Researcher: A tyrosine on a helix, just after a loop arginine, marks the site on this archaeal HxlR-like helix-turn-helix protein. The binder is a nanobody, numbered sequentially along its chain.

Target: MNNPSSCAAQDALSLVSKKWLLLALNSIAVYGTSRYNQLLERLSPISPKGLADVLKLMEDNGLIYKSRNKDSVGYAITSKGSDLDKAALPLLKWSRPFCKDEECSLAVEIDGQLSKSHISK

Starting nanobody: QVQLQESGGGLVQPGGSLRLSCAASGSDDDFDNSGWYRQVPGKERELVATITDSGSTRFADSARGRFTISRGNAKNTVYLQMNNLKPEDTAVYYCWSVYDDDGIEETWGQGTQVTVSS

This is the structural model for those sequences.
């Protein structure tokens, strides 16, 4: 993202257009530090490998990190990730009316309340 | 490190059944997630079935109703029971697992051939 001949906005938009990335980031932002299996359940119908790929991509880009604190083990959001999640919230809210099917796993905070389209226990 | 070994593949007639096994070594106290993927030459590897550490399962549409995925009691073996096999199920079947210990660790098995031919 530091090449003067490439647009930083283009690089950021390429990253956020990756399937599941914004939804996974939002899930961590909303629920806090999250383990792989927790994310897998929340983001159904993402495949196990799809989630692994997205987590690696987010970690490689500084959006999340693996916390190994005994009080909080799992993937935690960074300040960069939190800024991106906040910047993406209008887009996520705009997309909510398209959530008619079993493949929509959206955990967008609305009015300070947790909102989920497909998350169950 | 987890290492995976598949077994149970082979040649079977249409309508027949096979049971694939995947043995994992190097289990730990953390959760893992496992599954079966398959690949036909020239095509992308596709999901067949997954099972989470808690026992939740998911299936591709092509497998639902015909295939069952389960774990052994010690959680170091994963089984794929394939019933009512069809020629389009012919593929190399791969066991896959992920461990979330000190980071994401994915492991694939070597693959086992399943051939359904009349």
């Amino acid at each position: 993202m530091n090449n003067p001949s490439s647009c930083a906005a283009q690089d950021a938009l390429s990253l956020v257009s990756k399937k599941w990335l914004l939804l996974a980031l939002n899930s961590i932002a909303v629920y806090g530090t999250s383990r792989y299996n927790q994310l897998l359940e929340r983001l159904s119908p993402i495949s196990p490998k799809g989630l692994a790929d997205v987590l690696k991509l987010m970690e490689d880009n500084g959006l999340i990190y693996k916390s190994r604190n005994k009080d909080s083990v799992g993937y935690a959001i960074t300040s960069k990730g939190s800024d991106l999640d906040k910047a993406a919230l209008p887009l996520l809210k705009w997309s909510r009316p398209f959530c008619k099917d079993e493949e929509c796993s959206l955990a967008v905070e609305i009015d300070g309340q947790l909102s989920k389209s497909h998350i169950s226990k | 490190q987890v290492q995976l070994q598949e077994s149970g593949g082979g040649l079977v007639q249409p309508g027949g059944s096979l049971r694939l096994s995947c043995a994992a070594s190097g289990s730990d106290d953390d959760f893992d997630n496992s599954g079966w993927y398959r690949q036909v030459p020239g095509k992308e590897r596709e999901l067949v079935a997954t099972i989470t550490d808690s026992g939740s399962t998911r299936f591709a549409d092509s497998a639902r109703g015909r295939f069952t995925i389960s774990r052994g009691n010690a959680k170091n073996t994963v089984y794929l029971q394939m019933n009512n096999l069809k020629p389009e199920d012919t593929a190399v079947y791969y066991c896959w697992s992920v461990y979330d210990d000190d980071g994401i660790e994915e492991t694939w098995g070597q693959g086992t051939q399943v051939t359904v031919s009349s």

Modeller: All structures and binding effects here are computed predictions, and none is a measurement. The starting nanobody has no reliable placement on the target.

Researcher: So there are no contacts to go on. What about T52->S/V98->F/E106->M, across CDR2 and CDR3?

Modeller: Predicted binding is essentially unchanged. This variant cannot be placed reliably either, so the start remains the current lead.

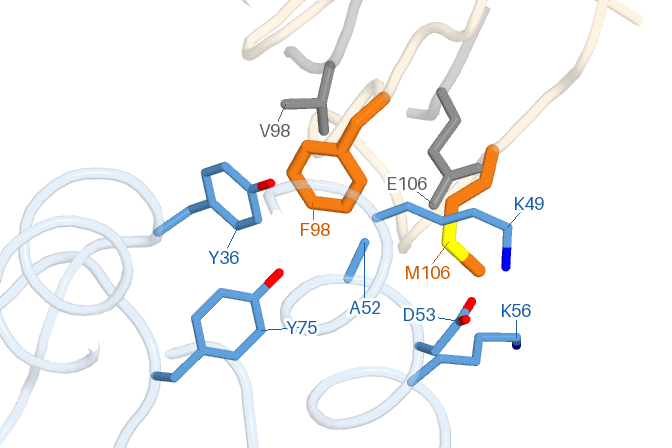
Binder E106->M and V98->F near target Y36, K49, A52 and D53, with old side chains gray, new ones orange and target residues blue. The close-ups each come from a single predicted structure, whose polar contacts are dashed; the text follows the consensus of the predictions, so the two can differ.

Researcher: And E106->Q alone, at that unplaced CDR3 glutamate?

Modeller: That is expected to be a stronger binder, and it becomes the current lead. Q106 rests against target A52 and hydrogen-bonds to target D53. A glutamate would probably repel that aspartate, whereas an amide can donate a hydrogen bond, which the earlier methionine cannot.

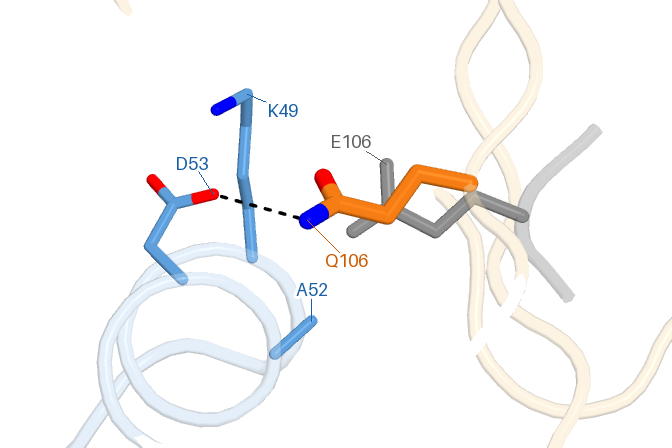
Binder E106->Q with target K49, A52 and D53.

Researcher: Binder D102, in CDR3, forms a salt bridge with target R68. What does D102->W do?

Modeller: The prediction stays about level, so D102 stays. The tryptophan lies against target K66, R68, V73, G74 and Y75, with a backbone hydrogen bond to Y75. But binder N33 and D100 leave target Y36, and D100 loses its salt bridge to target K66, so the changes may cancel.

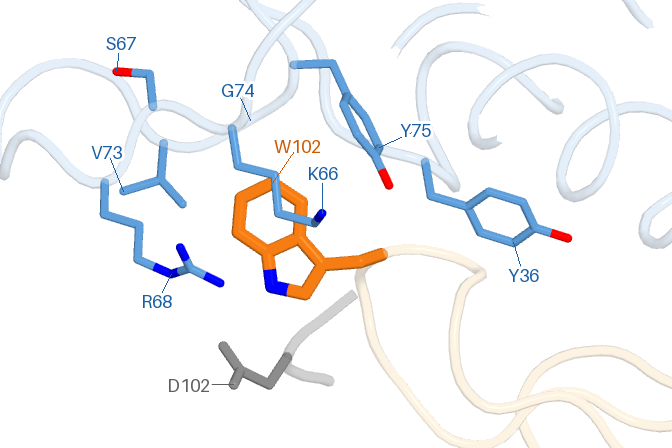
Binder D102->W with target K66, R68, V73, G74 and Y75, the old binder overlaid on the new pose.

Researcher: Binder W96, in CDR3, sits against target P48 and K49. How does W96->R fare?

Modeller: It brings a large predicted loss, with no dependable pose. A broad ring suits proline and the hydrocarbon stem of lysine; arginine likely gives up that fit while bringing like charges together.

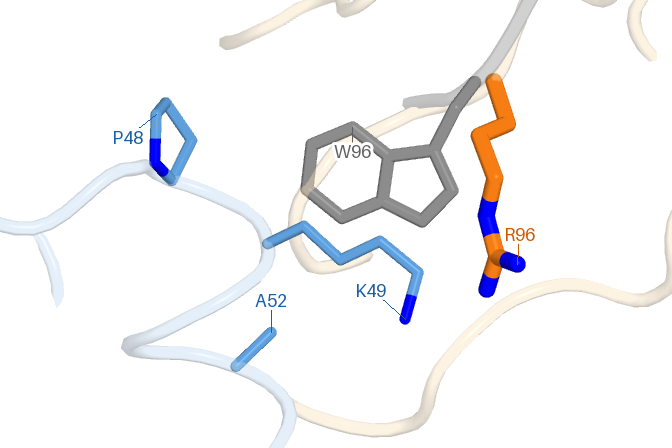
Binder W96->R with target P48, K49 and A52, the variant overlaid on the earlier pose.

Researcher: What about I104->V in CDR3? The isoleucine contacts target Y36, A52, L55 and Y75.

Modeller: No real change is predicted, and the current lead stands. Valine no longer reaches target L55 but keeps the others and adds a backbone hydrogen bond to Y75. The extra reach seems dispensable.

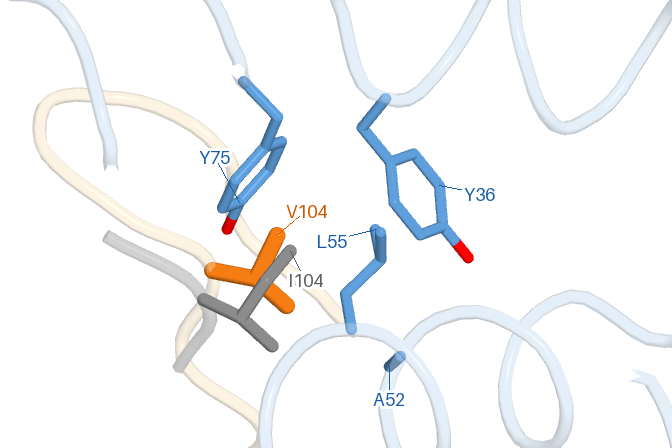
Binder I104->V with target Y36, A52, L55 and Y75.

Researcher: In CDR1, binder N33 touches target Y36 and P48 and hydrogen-bonds to target N37. And N33->W?

Modeller: This is expected to be a much weaker binder. Its placement becomes uncertain, perhaps because this arrangement has no room for the ring.

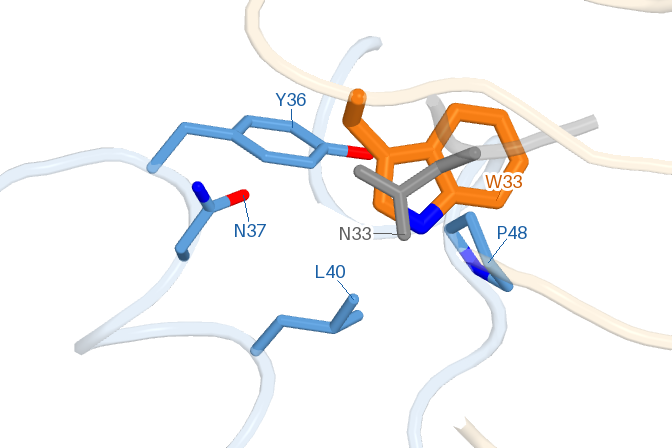
Binder N33->W with target Y36, N37, L40 and P48.

Researcher: I104->G removes the side chain lying against target Y36, A52, L55 and Y75. What follows?

Modeller: A predicted gain, carried forward with Q106. Glycine only grazes target Y36 and A52, but the interface shifts. Binder D32 hydrogen-bonds to target N37, binder D100 pairs with target R35, and binder R58 moves its packing from target P45 to S47. Binder N33 leaves target Y36 and P48. Glycine may let the loop settle in a way that valine and isoleucine do not.

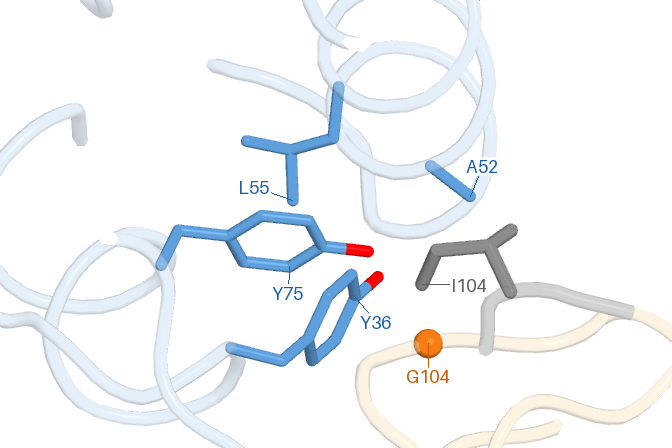
Binder I104->G with target Y36, A52, L55 and Y75.

Researcher: Binder N33 now has just its hydrogen bond to target N37. What does N33->W do here?

Modeller: Predicted binding falls sharply. The ring reaches target L40 and P48, but the hydrogen bond goes, and binder R58 loses target P45 and S47. The bulk may displace CDR2.

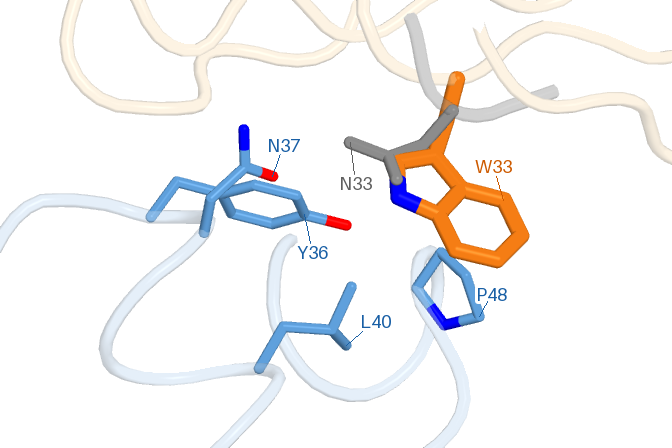
Binder N33->W with target Y36, N37, L40 and P48.

Researcher: And N33->W/D102->W/G103->F? Besides N33's bond, binder D102 brushes target K66 and V73, and G103 in CDR3 has a backbone hydrogen bond to target Y75.

Modeller: Together they give a large predicted loss. W33 keeps the bond and meets target L40 and P48. W102 contacts target R35, V73 and the Y36 backbone, while F103 covers target K66, R68, G74 and Y75. However, binder D100 loses target R35 and Y36, and binder R58 loses target S47. N33->W is costly alone, but the other substitutions' shares are unclear.

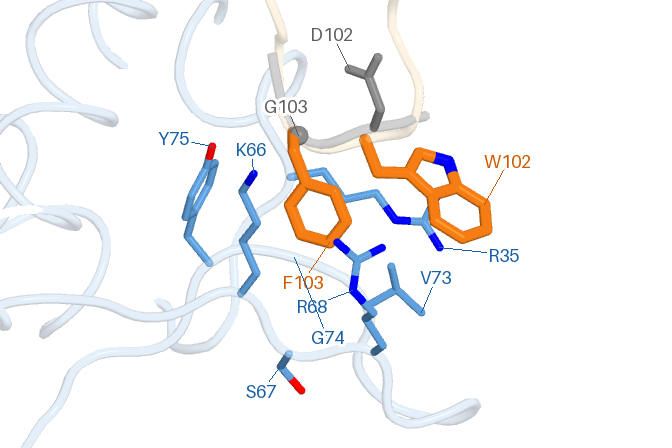
Binder G103->F and D102->W with target R35, K66, R68, V73 and Y75.

Researcher: What about G103->V, at the glycine bonded to target Y75?

Modeller: The variant is expected to be a weaker binder. Valine keeps that bond and touches target K66, G74 and Y75, and binder N33 regains target Y36. Yet binder D32 loses target N37 and binder R58 loses target S47, which may outweigh the additions.

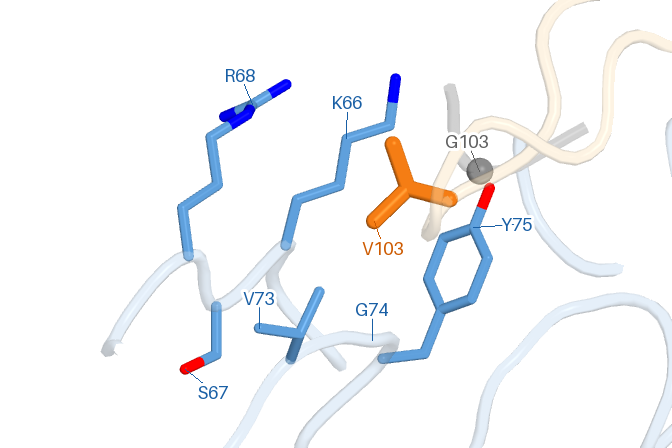
Binder G103->V with target K66, G74 and Y75.

Researcher: How does D102->W fare alone, now that the aspartate only skims target K66 and V73?

Modeller: This time the predicted loss is large. Tryptophan scarcely meets target K66 and R68, and binder D32 loses its bond to target N37. The ring seems to lack the surface it found earlier, though the contacts hardly explain so steep a drop.

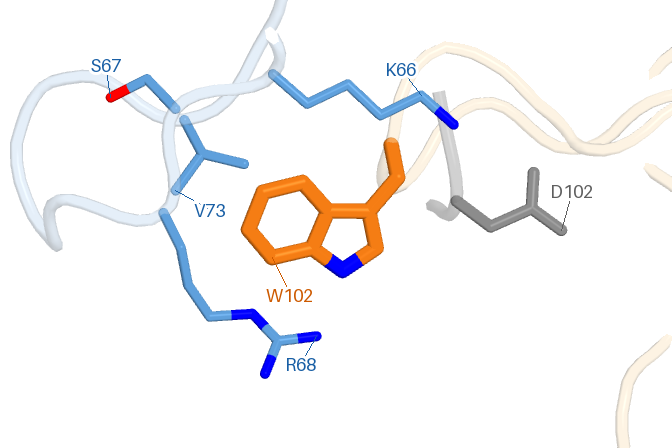
Binder D102->W with target K66, R68 and V73.

Researcher: Binder V98, in CDR3, leans on target Y36. And V98->I?

Modeller: Weaker binding is expected. Isoleucine touches the same tyrosine, so the contacts offer no explanation; space may be tight.

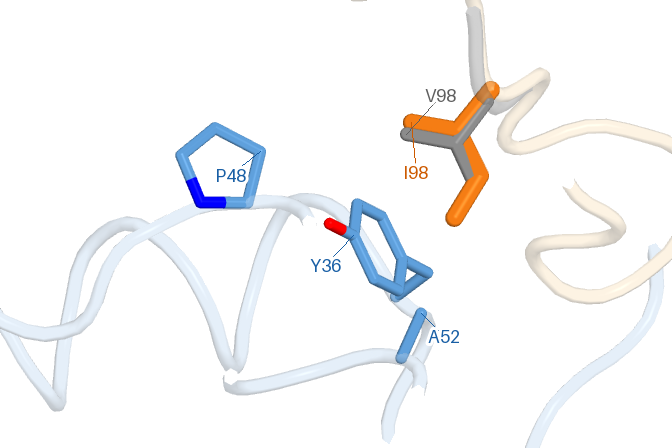
Binder V98->I with target Y36, P48 and A52.

Researcher: Take T50->V/W96->E/D102->I. Binder T50, in CDR2, contacts target P48, W96 covers target P48 and K49, and D102 grazes target K66 and V73.

Modeller: That is expected to be a far weaker binder, with no trustworthy pose. Losing the tryptophan is a plausible cause, but this variant cannot separate the substitutions.

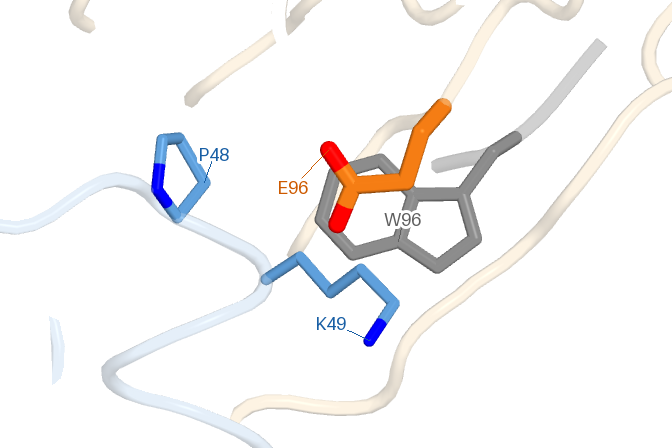
Binder W96->E with target P48 and K49.

Researcher: What does W96->V do on its own, against target P48 and K49?

Modeller: Again there is a large predicted loss and no settled placement. Valine is hydrophobic but small, so with arginine and glutamate also faring poorly, the broad aromatic face probably matters.

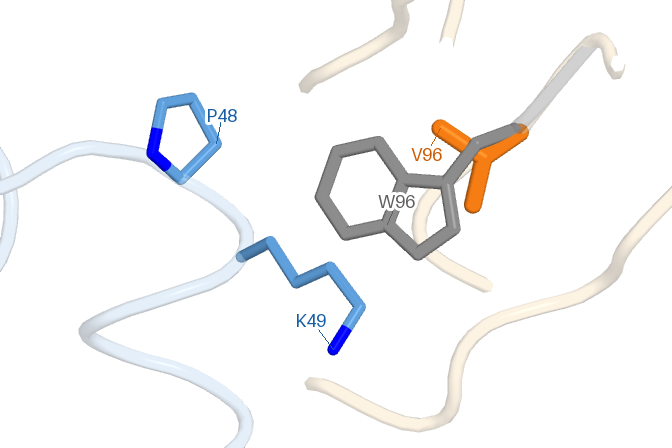
Binder W96->V with target P48 and K49, the variant overlaid on the earlier pose.

Researcher: And N33->G/R58->K/G103->S? Binder N33 bonds to target N37 and G103 to target Y75, while R58, in CDR2, bonds to the target's P45 backbone and touches S47.

Modeller: Much weaker binding is predicted, and the pose becomes unreliable. Glycine has no amide side chain and lysine offers fewer hydrogen-bonding options than arginine, but no single substitution can be blamed.

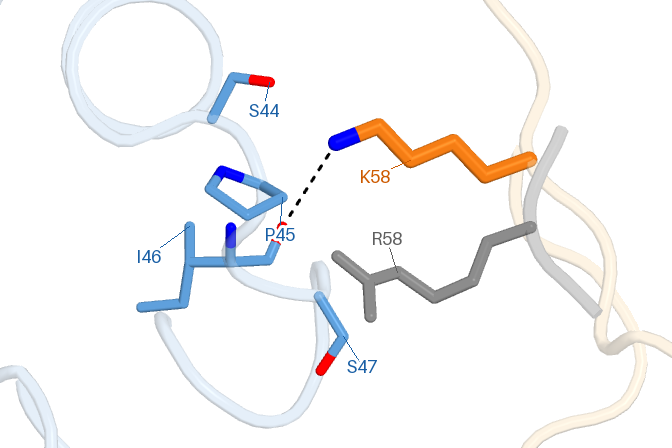
Binder R58->K with target S44, P45, I46 and S47.

Researcher: What about N33->I, replacing the asparagine bonded to target N37?

Modeller: The predicted loss is large, and the nanobody has no clear placement. Isoleucine's side chain cannot hydrogen-bond, and this lead seems to favor a small polar residue there.

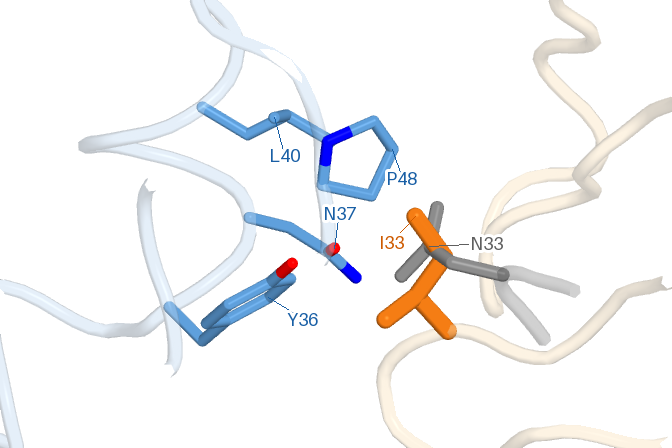
Binder N33->I with target Y36, N37, L40 and P48.

Researcher: How about G103->L, where the backbone bonds to target Y75?

Modeller: It is expected to be a weaker binder. Leucine keeps the bond and covers target K66, R68, G74 and Y75, while binder D102 engages target R35, Y36 and V73. But binder D100 gives up target R35 and, as with valine, binder D32 and R58 lose target N37 and S47. Filling this spot seems to cost contacts elsewhere.

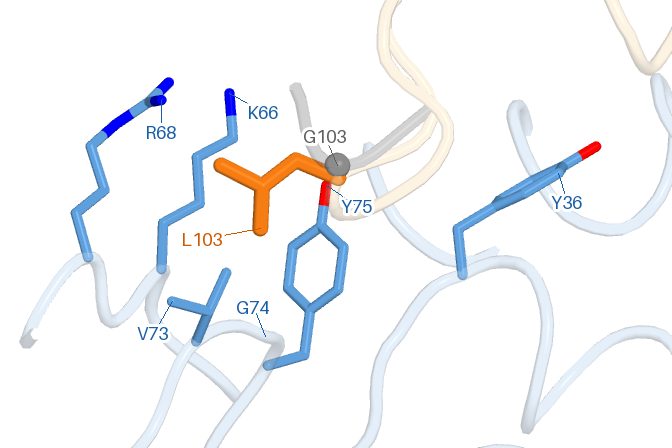
Binder G103->L with target Y36, K66, R68, G74 and Y75.

Researcher: Consider Y99->T/D101->K/G103->F, all in CDR3. Binder Y99 has no lasting contact, D101 brushes target D71, S72 and V73, and G103 bonds to target Y75.

Modeller: This is a predicted gain, and all three join the current lead. T99 makes no steady contact. K101 rests on target N37 and forms backbone hydrogen bonds with target Y36 and N37. F103 covers target K66, R68, G74 and Y75, keeping the bond.

Binder D102 takes over target R35 and the Y36 backbone from D100, binder N33 regains target P48, and binder D32 loses target N37. Backbone pairing may secure the loop while the ring fills the neighboring surface, but no substitution earns the credit alone.

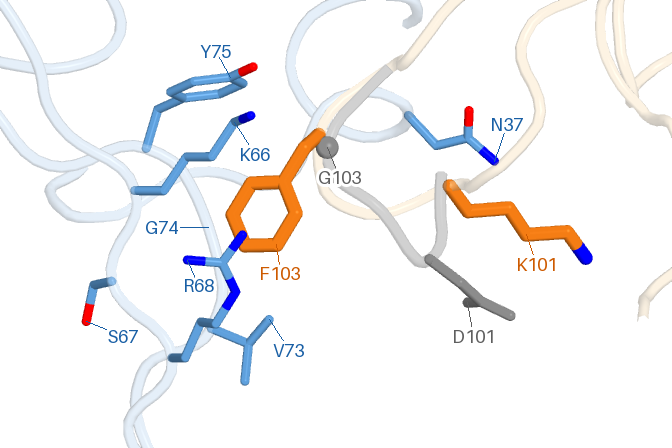
Binder G103->F and D101->K with target N37, K66, R68, G74 and Y75.

Researcher: Binder N33 now bonds to target N37 and touches target P48. What does N33->W do in this setting?

Modeller: Predicted binding holds roughly steady, so N33 stays. Tryptophan contacts target L40 and P48, and binder D100 recovers target R35 and Y36. Meanwhile binder R58, K101 and D102 lose bonds to target P45, N37 and R35, respectively. The remodelled loop may accommodate a ring that earlier leads could not.

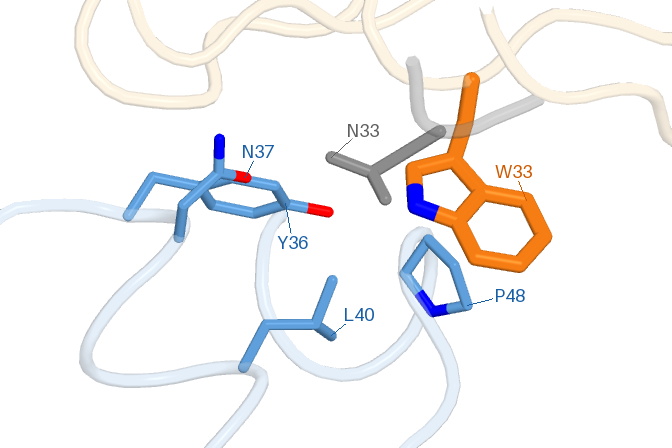
Binder N33->W with target Y36, N37, L40 and P48.

Researcher: Which design comes out best overall?

Modeller: The one carrying Y99->T/D101->K/G103->F/I104->G/E106->Q. It is expected to be a far stronger binder than the start, though its modelled interface is only moderately certain.

Final nanobody: QVQLQESGGGLVQPGGSLRLSCAASGSDDDFDNSGWYRQVPGKERELVATITDSGSTRFADSARGRFTISRGNAKNTVYLQMNNLKPEDTAVYYCWSVTDKDFGEQTWGQGTQVTVSS

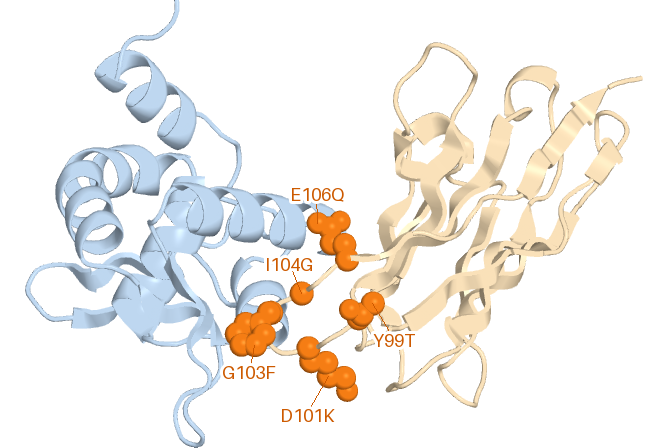
The final complex, with the target pale blue, the binder pale orange and side chains that differ from the start as orange spheres.

Researcher: What does this target want from a binder?

Modeller: The predictions favor a broad aromatic, binder W96, over target P48 and K49, supported by binder T50, T52 and framework Y37 and W108. They favor a neutral amide at binder 106 facing target D53, glycine at 104, and compact V98 against target Y36. Binder N33 suits target N37, and binder R58 holds the target's P45 backbone.

In CDR3, the favored arrangement pairs the backbone of binder K101 and D102 with target Y36 and N37, with binder D102 and E105 forming salt bridges to target R35 and K66. Binder F103 lies against target Y75, but is favored only as part of a combination.

The predictions argue against replacing binder W96, enlarging V98, or putting valine or leucine alone at 103. Tryptophan at binder 33 or 102 is neutral at best, and its new contacts often come at the expense of polar bonds elsewhere.